Q: What surface of the target does the binder cover?

A: The target is an S1 motif domain-containing protein from Lentzea. The binder, a nanobody, covers a charged helix, a neighbouring strand and a largely nonpolar loop, and reaches toward the arginine-rich N-terminal stretch. All structures and outcomes here are computed, not measured.

Q: These are the sequences, numbered sequentially rather than by an antibody scheme.

Target: MPVWFRRQPRYGPGVDEDQQRWERFSAHLELGQRFTGTVVLVPRPGAIGVFVDLGLPFGGFVDVLRLPREVERWPQVGTVTTFEVVWFDDRQQIRLKPLDPAYCA

Starting binder: EVQLLESGGGLVQAGDSLRLSCAASGRTSSIFAMGWFRQAPGKEREFVAAILVKSGITYYADSVKGRFTISRDNAKNTVYLQMNSLKPEDTAIYYCAATDDGFHFDPEVPEDYDYWGQGTQVTVSS

Predicted structure:
Amino acid sequence: MPVWFRRQPRYGPGVDEDQQRWERFSAHLELGQRFTGTVVLVPRPGAIGVFVDLGLPFGGFVDVLRLPREVERWPQVGTVTTFEVVWFDDRQQIRLKPLDPAYCA
Amino acid sequence: EVQLLESGGGLVQAGDSLRLSCAASGRTSSIFAMGWFRQAPGKEREFVAAILVKSGITYYADSVKGRFTISRDNAKNTVYLQMNSLKPEDTAIYYCAATDDGFHFDPEVPEDYDYWGQGTQVTVSS
Repeated sequence: MPVWFRRQPRYGPGVDEDQQRWERFSAHLELGQRFTGTVVLVPRPGAIGVFVDLGLPFGGFVDVLRLPREVERWPQVGTVTTFEVVWFDDRQQIRLKPLDPAYCA
Repeated sequence: EVQLLESGGGLVQAGDSLRLSCAASGRTSSIFAMGWFRQAPGKEREFVAAILVKSGITYYADSVKGRFTISRDNAKNTVYLQMNSLKPEDTAIYYCAATDDGFHFDPEVPEDYDYWGQGTQVTVSS
């Protein structure tokens, strides 16, 4: 078995390495790109927004301004639906909007 | 635990095509990404291609872009590497790799992969 075959322990990414990984990954993203994702966190219903697991190395976020004013219409933790990429920058976060009209602003 | 088995290697001439397969078995439902690396004698291991399982996003080394295609059969836990326009410098042992940990995963970093196959030899004669 090759020596490199074993995964070596590592600390979590450093700030510089973390940013380089984001830059390489985000080069593959495009505005308008669509993903199926799962809502994993709703920090404060009616405020902030929702966090989404897209099956990507970095997480997604839907801003409160892209969600219905009616809190009861917000997707819940565990909801699986489709999202569209609306923005991404150096903050290592993929900004999304929902595509299903049930969850749109 | 995930086991990976490569197949499809062989001896071909420059300009030929080959298709490598990598079959995953075990706890395959947790696989986040799969990829291919290669190692020629006397050289360091080199990234070739990778695919993210859910999104289908693919990555390629510059040296293989336009010639190699990675794909996955969603129903069969199997990844393929279609290698076209082969060159003598593509000669190497090709290793399949996989991970179930997507946190800040970088497909070009071998240490980000948890599981490795035993490799399949590809030899391209001039």

What does H104F, in CDR3, do?

A: It is predicted to bind far more weakly. The binder's His104 hydrogen-bonds to the target's Asp18 and rests against Phe58, while its backbone bonds to Arg21 and Pro57. Phenylalanine lacks histidine's polar ring nitrogens, and no reliable complex emerges.

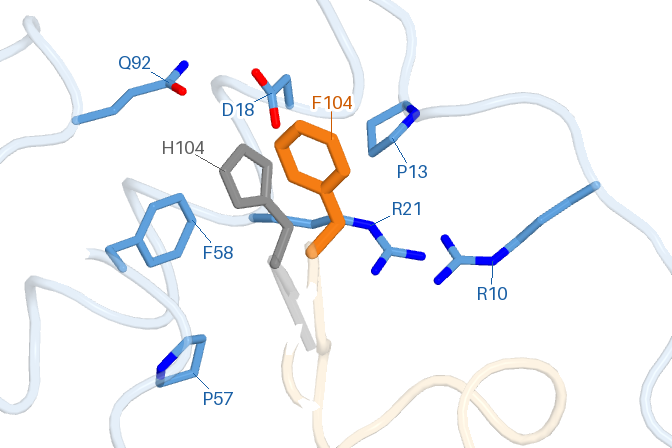
H104F overlaid on the earlier pose near Asp18 and Phe58, with the old side chain gray, the new orange and target residues blue. Only one of the repeated predictions is pictured each time, with dashes for its possible hydrogen bonds; the text counts only contacts that most of the models share.

Q: What about V109G, also in CDR3?

A: Affinity is expected to fall sharply. Val109 only grazes the target's Arg21, so contacts hardly explain why the variant has no dependable placement. Glycine may make the loop too flexible.

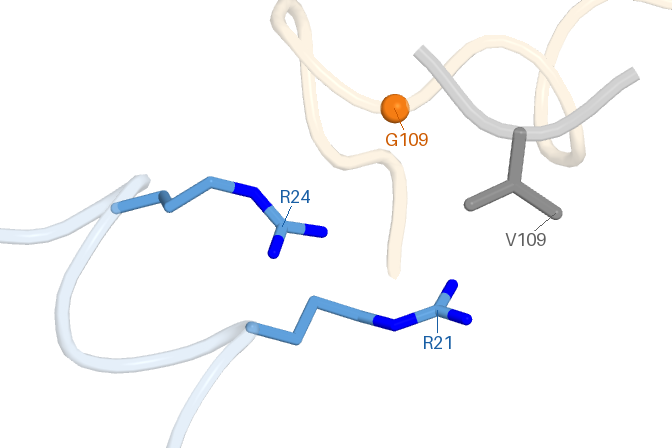
V109G beside the target's Arg21 and Arg24.

Q: And H104L?

A: It is predicted to impair binding severely. Leucine offers the target's Asp18 no hydrogen bond, and the binder's position becomes uncertain.

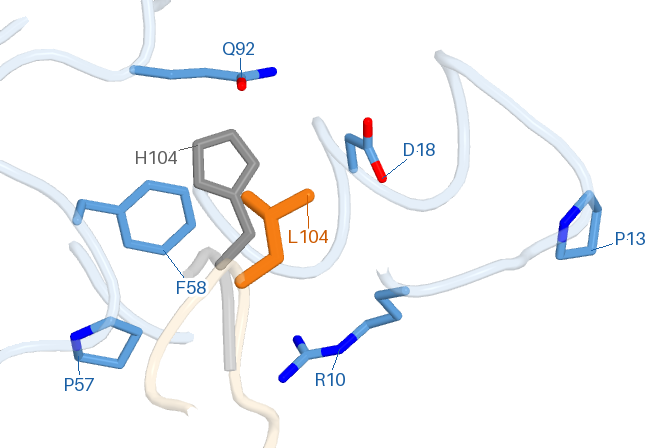
H104L near the target's Asp18, Pro57 and Phe58.

Q: How does H104I fare together with its neighbour F105G?

A: The pair is expected to reduce affinity greatly. Isoleucine is nonpolar, and glycine removes the ring lying against the target's Pro57. No credible pose results, and this trial cannot separate the two mutations.

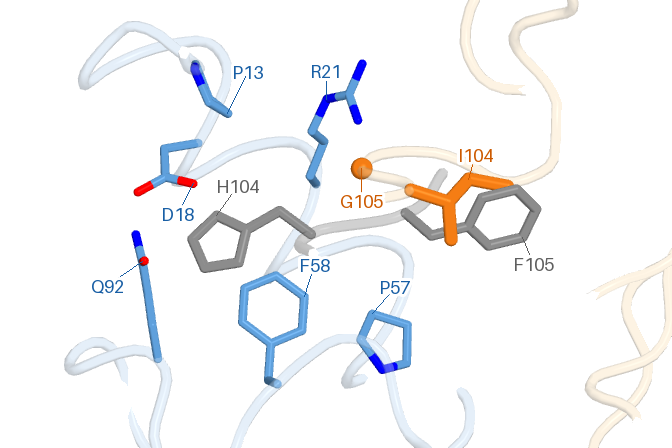
H104I and F105G overlaid on the earlier pose near the target's Asp18 and Pro57.

Q: What happens with D112Q, later in CDR3?

A: Much weaker binding is predicted. Asp112 forms salt bridges with the target's Arg10 and Arg21, and its backbone bonds to Arg7. Neutral glutamine cannot form salt bridges, which may be why the complex is left unresolved.

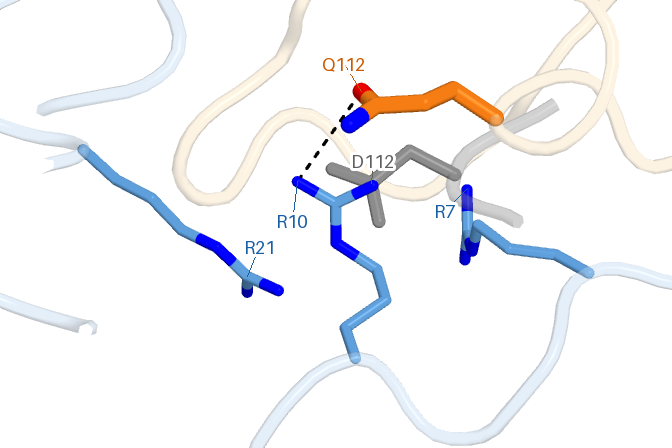
D112Q with the target's Arg7, Arg10 and Arg21.

Q: And S55I, in CDR2?

A: This variant is predicted to bind far more weakly. Ser55 sits against the target's Phe35, while the isoleucine version cannot be placed reliably. A branched side chain may be too bulky here.

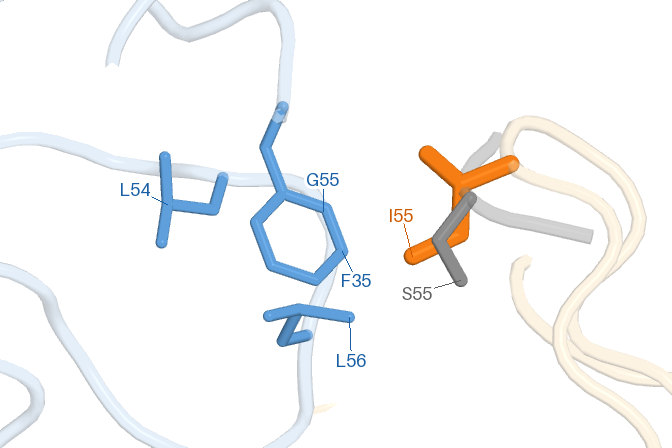
S55I overlaid on the earlier pose near the target's Phe35 and Leu54.

Q: What does F105G do alone?

A: It is expected to reduce affinity steeply. Aromatic rings stack well against proline, and without Phe105 on the target's Pro57, no convincing complex forms. This mutation alone could account for the earlier pair's result.

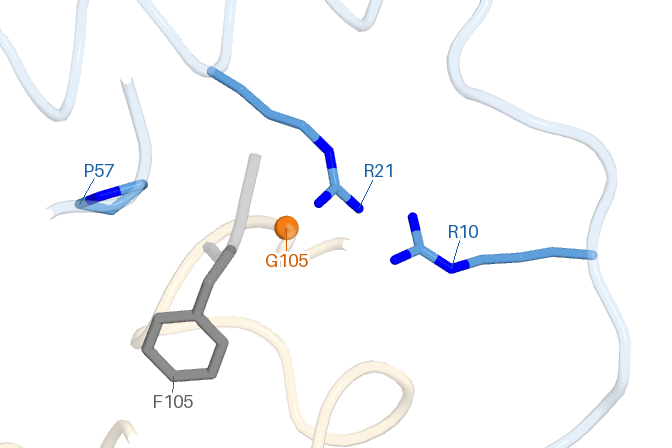
F105G overlaid on the earlier pose beside the target's Pro57.

Q: How about F32M in CDR1 with E111K in CDR3?

A: Together they are predicted to impair binding heavily. Phe32 covers the target's Gly55, Leu56 and Pro57, and Glu111's backbone bonds to Arg7. The variant, which has no trustworthy pose, loses a flat ring and puts positive charge near arginines. Either could be responsible.

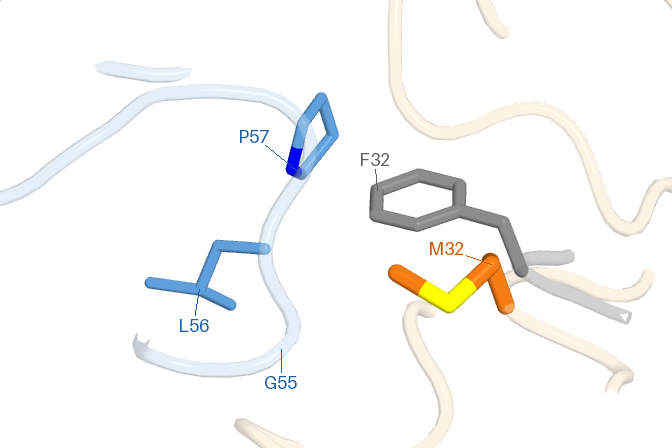
F32M against the target's Gly55, Leu56 and Pro57.

Q: And F32Y with H104L?

A: The prediction is for much weaker binding, with no settled pose. H104L did the same alone, so little can be learned about tyrosine against the target's Gly55–Pro57 loop.

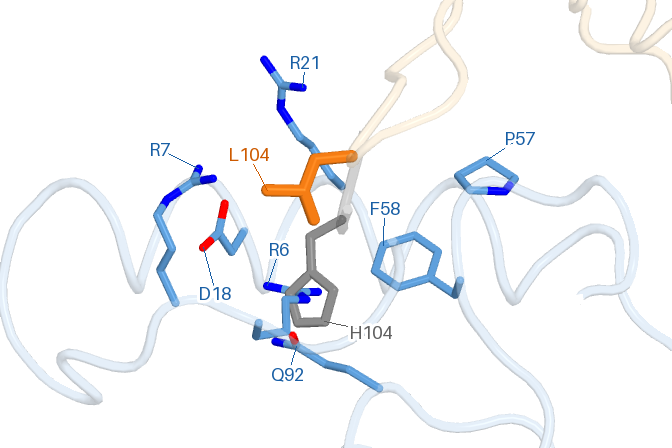
H104L near the target's Asp18, Arg21 and Phe58.

Q: What of F103Y with F105Y, both in CDR3?

A: This design is predicted to bind more tightly and becomes the incumbent. Phe103 only brushed the target's Arg10, Pro13 and Pro57, whereas Tyr103 lies against Trp4 and Arg7 and hydrogen-bonds to Arg7's backbone. Tyr105 keeps a ring on Pro57. The new contacts suggest a role for the Tyr103 hydroxyl, but neither mutation is tested alone.

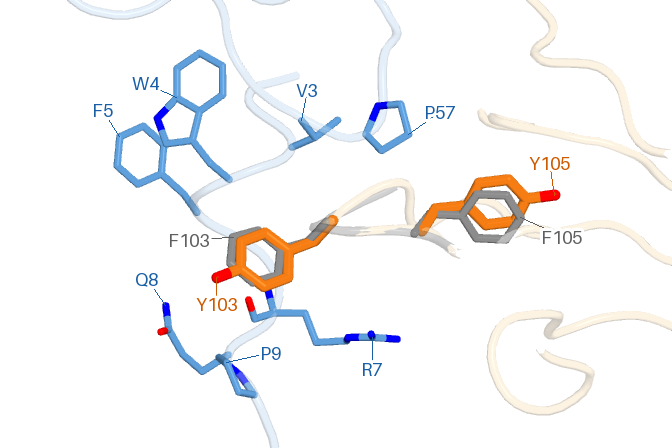
F103Y and F105Y with the target's Trp4, Arg7 and Pro57.

Q: What does K54Y, in CDR2, do to that incumbent?

A: A large drop in affinity is expected. Lys54 lies along the target's Gly55, and with tyrosine the binding geometry is uncertain. A rigid ring may fit less easily than a flexible chain.

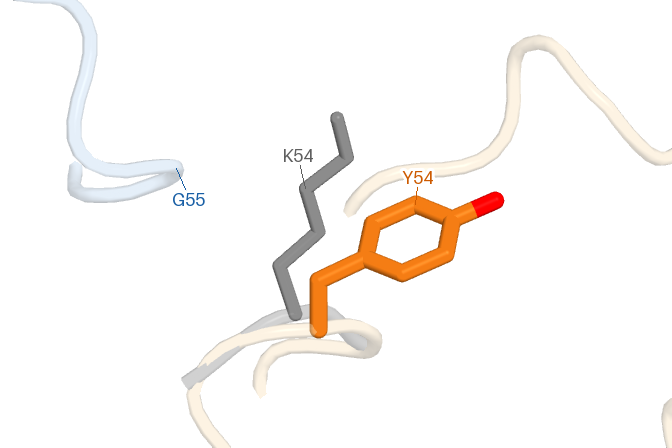
K54Y overlaid on the earlier pose beside the target's Gly55.

Q: And H104M?

A: It is predicted to impair binding greatly. Methionine is flexible but cannot replace histidine's hydrogen bond to the target's Asp18, and no reliable pose appears.

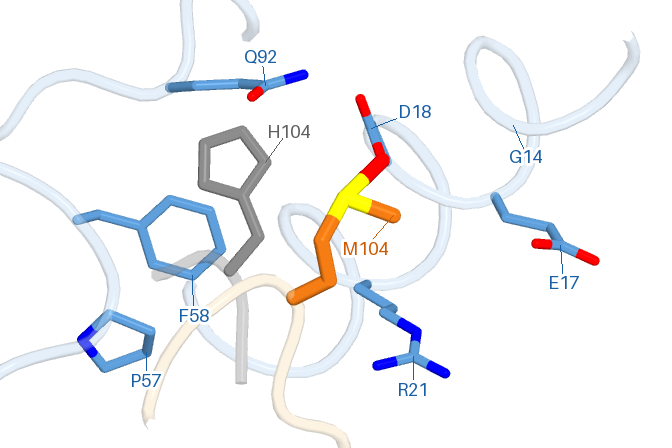
H104M near the target's Asp18, Arg21 and Phe58.

Q: How does D106Y, in CDR3, fare?

A: It is predicted to bind much more weakly. Asp106 touches the target's Arg21 and forms a salt bridge with Arg24. Tyrosine touches both arginines but loses the bridge, suggesting that charge matters more than bulk here.

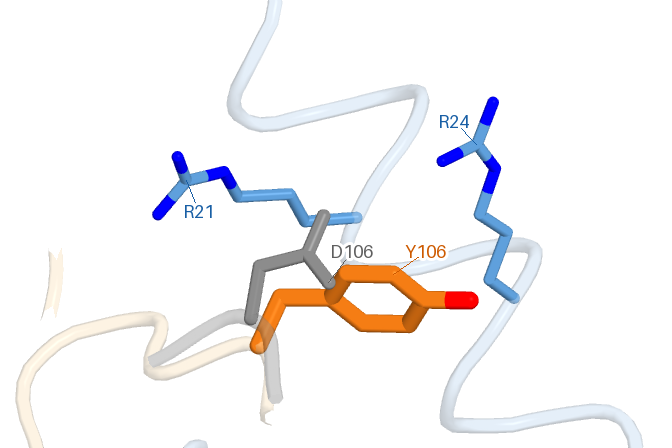
D106Y with the target's Arg21 and Arg24.

Q: What about F32Y with T58Q in CDR2?

A: These are expected to reduce affinity markedly. Tyr32 keeps phenylalanine's contacts and adds a hydrogen bond to the backbone of the target's Leu56. Gln58, like threonine, only skims the target's His28. The binder's His104 loses its close fit against Asp18, a possible cause that cannot be assigned to either mutation.

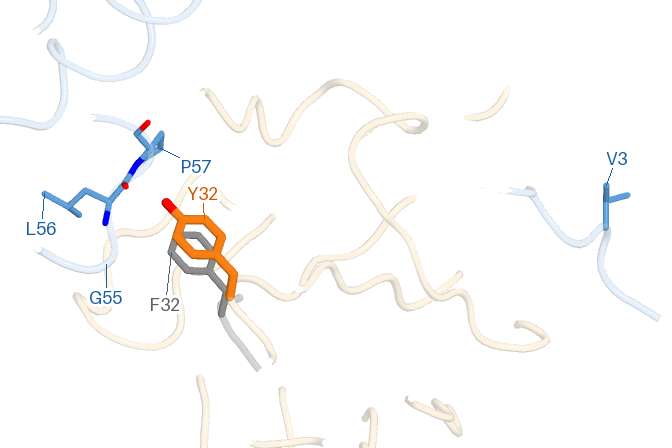
F32Y by the target's Gly55, Leu56 and Pro57.

Q: And H104F, now with Tyr103 and Tyr105 present?

A: Far weaker binding is predicted again. This time there is a pose: Phe104 keeps the backbone bonds and contacts the target's Asp18, Arg21, Phe58 and Gln92. However, the hydrogen bond to Asp18 disappears, and the binder's Ile57 leaves the target's His28. Extra packing apparently cannot replace that polar bond, which fits every substitution tried here.

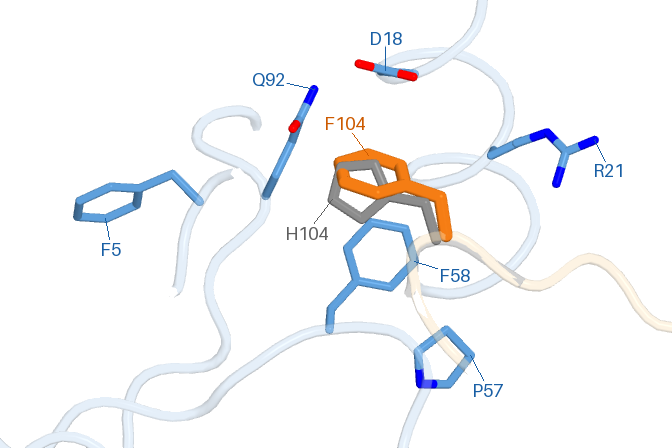
H104F among the target's Asp18, Arg21, Phe58 and Gln92.

Q: What does Y59F, in CDR2, do?

A: It is predicted to improve binding and joins the incumbent. Tyr59 rested on the target's His28, while Phe59 reaches Phe25 as well. Losing the hydroxyl plausibly lets the ring settle into this aromatic patch on the helix.

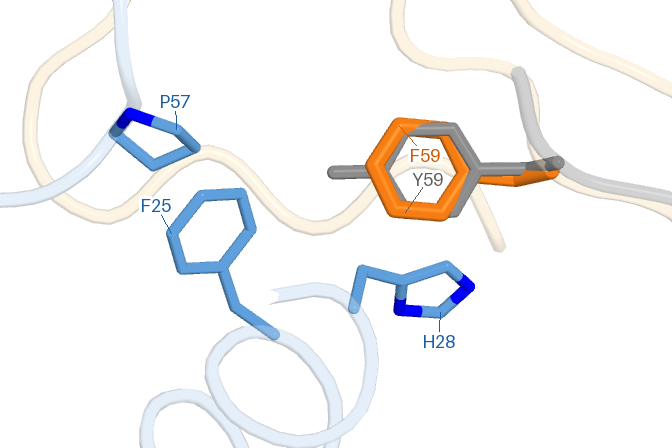
Y59F with the target's Phe25 and His28.

Q: And F59Y with Y105L?

A: The combination is expected to reduce affinity drastically. It restores the hydroxyl near the target's Phe25 and removes the ring on Pro57, leaving no dependable pose. The previous incumbent had a pose with Tyr59 and differs only at position 105, which implicates leucine.

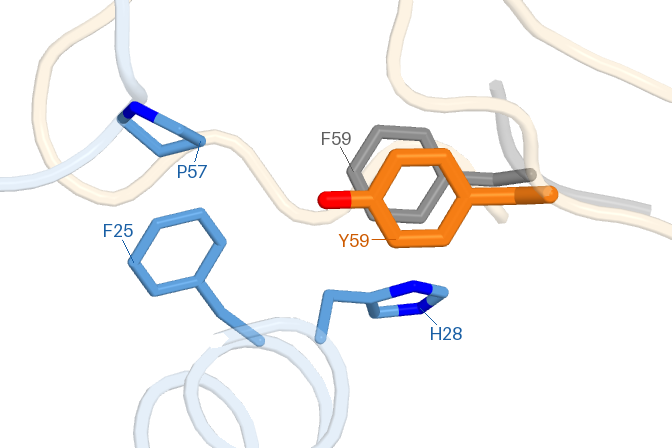
F59Y near the target's Phe25, His28 and Pro57.

Q: What about E111Q?

A: Predicted binding is about the same, so the incumbent stays. In this background neither Glu111 nor Gln111 holds a steady target contact. The binder's Thr99, Asp101 and Asp112 lose some interactions with the target's Arg10, without evident cost.

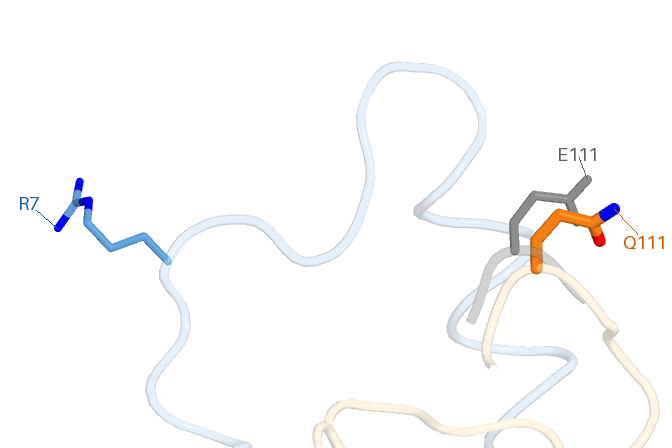
E111Q near the target's Arg7.

Q: Which design is best overall?

A: The one carrying Y59F, F103Y and F105Y. It is predicted to bind more tightly than the start, with moderate confidence in its interface. Tyr103's contacts with the target's Trp4 and Arg7 do not persist in this model, so their role is uncertain.

Final binder: EVQLLESGGGLVQAGDSLRLSCAASGRTSSIFAMGWFRQAPGKEREFVAAILVKSGITFYADSVKGRFTISRDNAKNTVYLQMNSLKPEDTAIYYCAATDDGYHYDPEVPEDYDYWGQGTQVTVSS

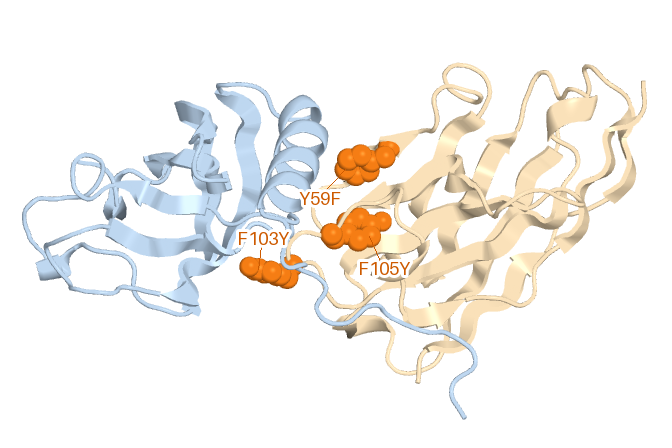
The final complex, with the target pale blue, the binder pale orange and the side chains changed by Y59F, F103Y and F105Y as orange spheres.

Q: What does this target want from a binder?

A: The predictions favor histidine at binder position 104, hydrogen-bonded to the target's Asp18, and acidic residues facing its arginines: Asp106 for Arg24, and Asp112 for Arg10 and Arg21. They favor an aromatic ring at 105 against the target's Pro57, paired with Tyr103 in the best design, and phenylalanine at 59 against Phe25 and His28. The binder's Phe32 covers the target's nonpolar loop, though it is never changed alone.

They disfavor nonpolar replacements at 104, neutral residues at 106 or 112, glycine or leucine at 105, glycine at 109, tyrosine at 54 and isoleucine at 55.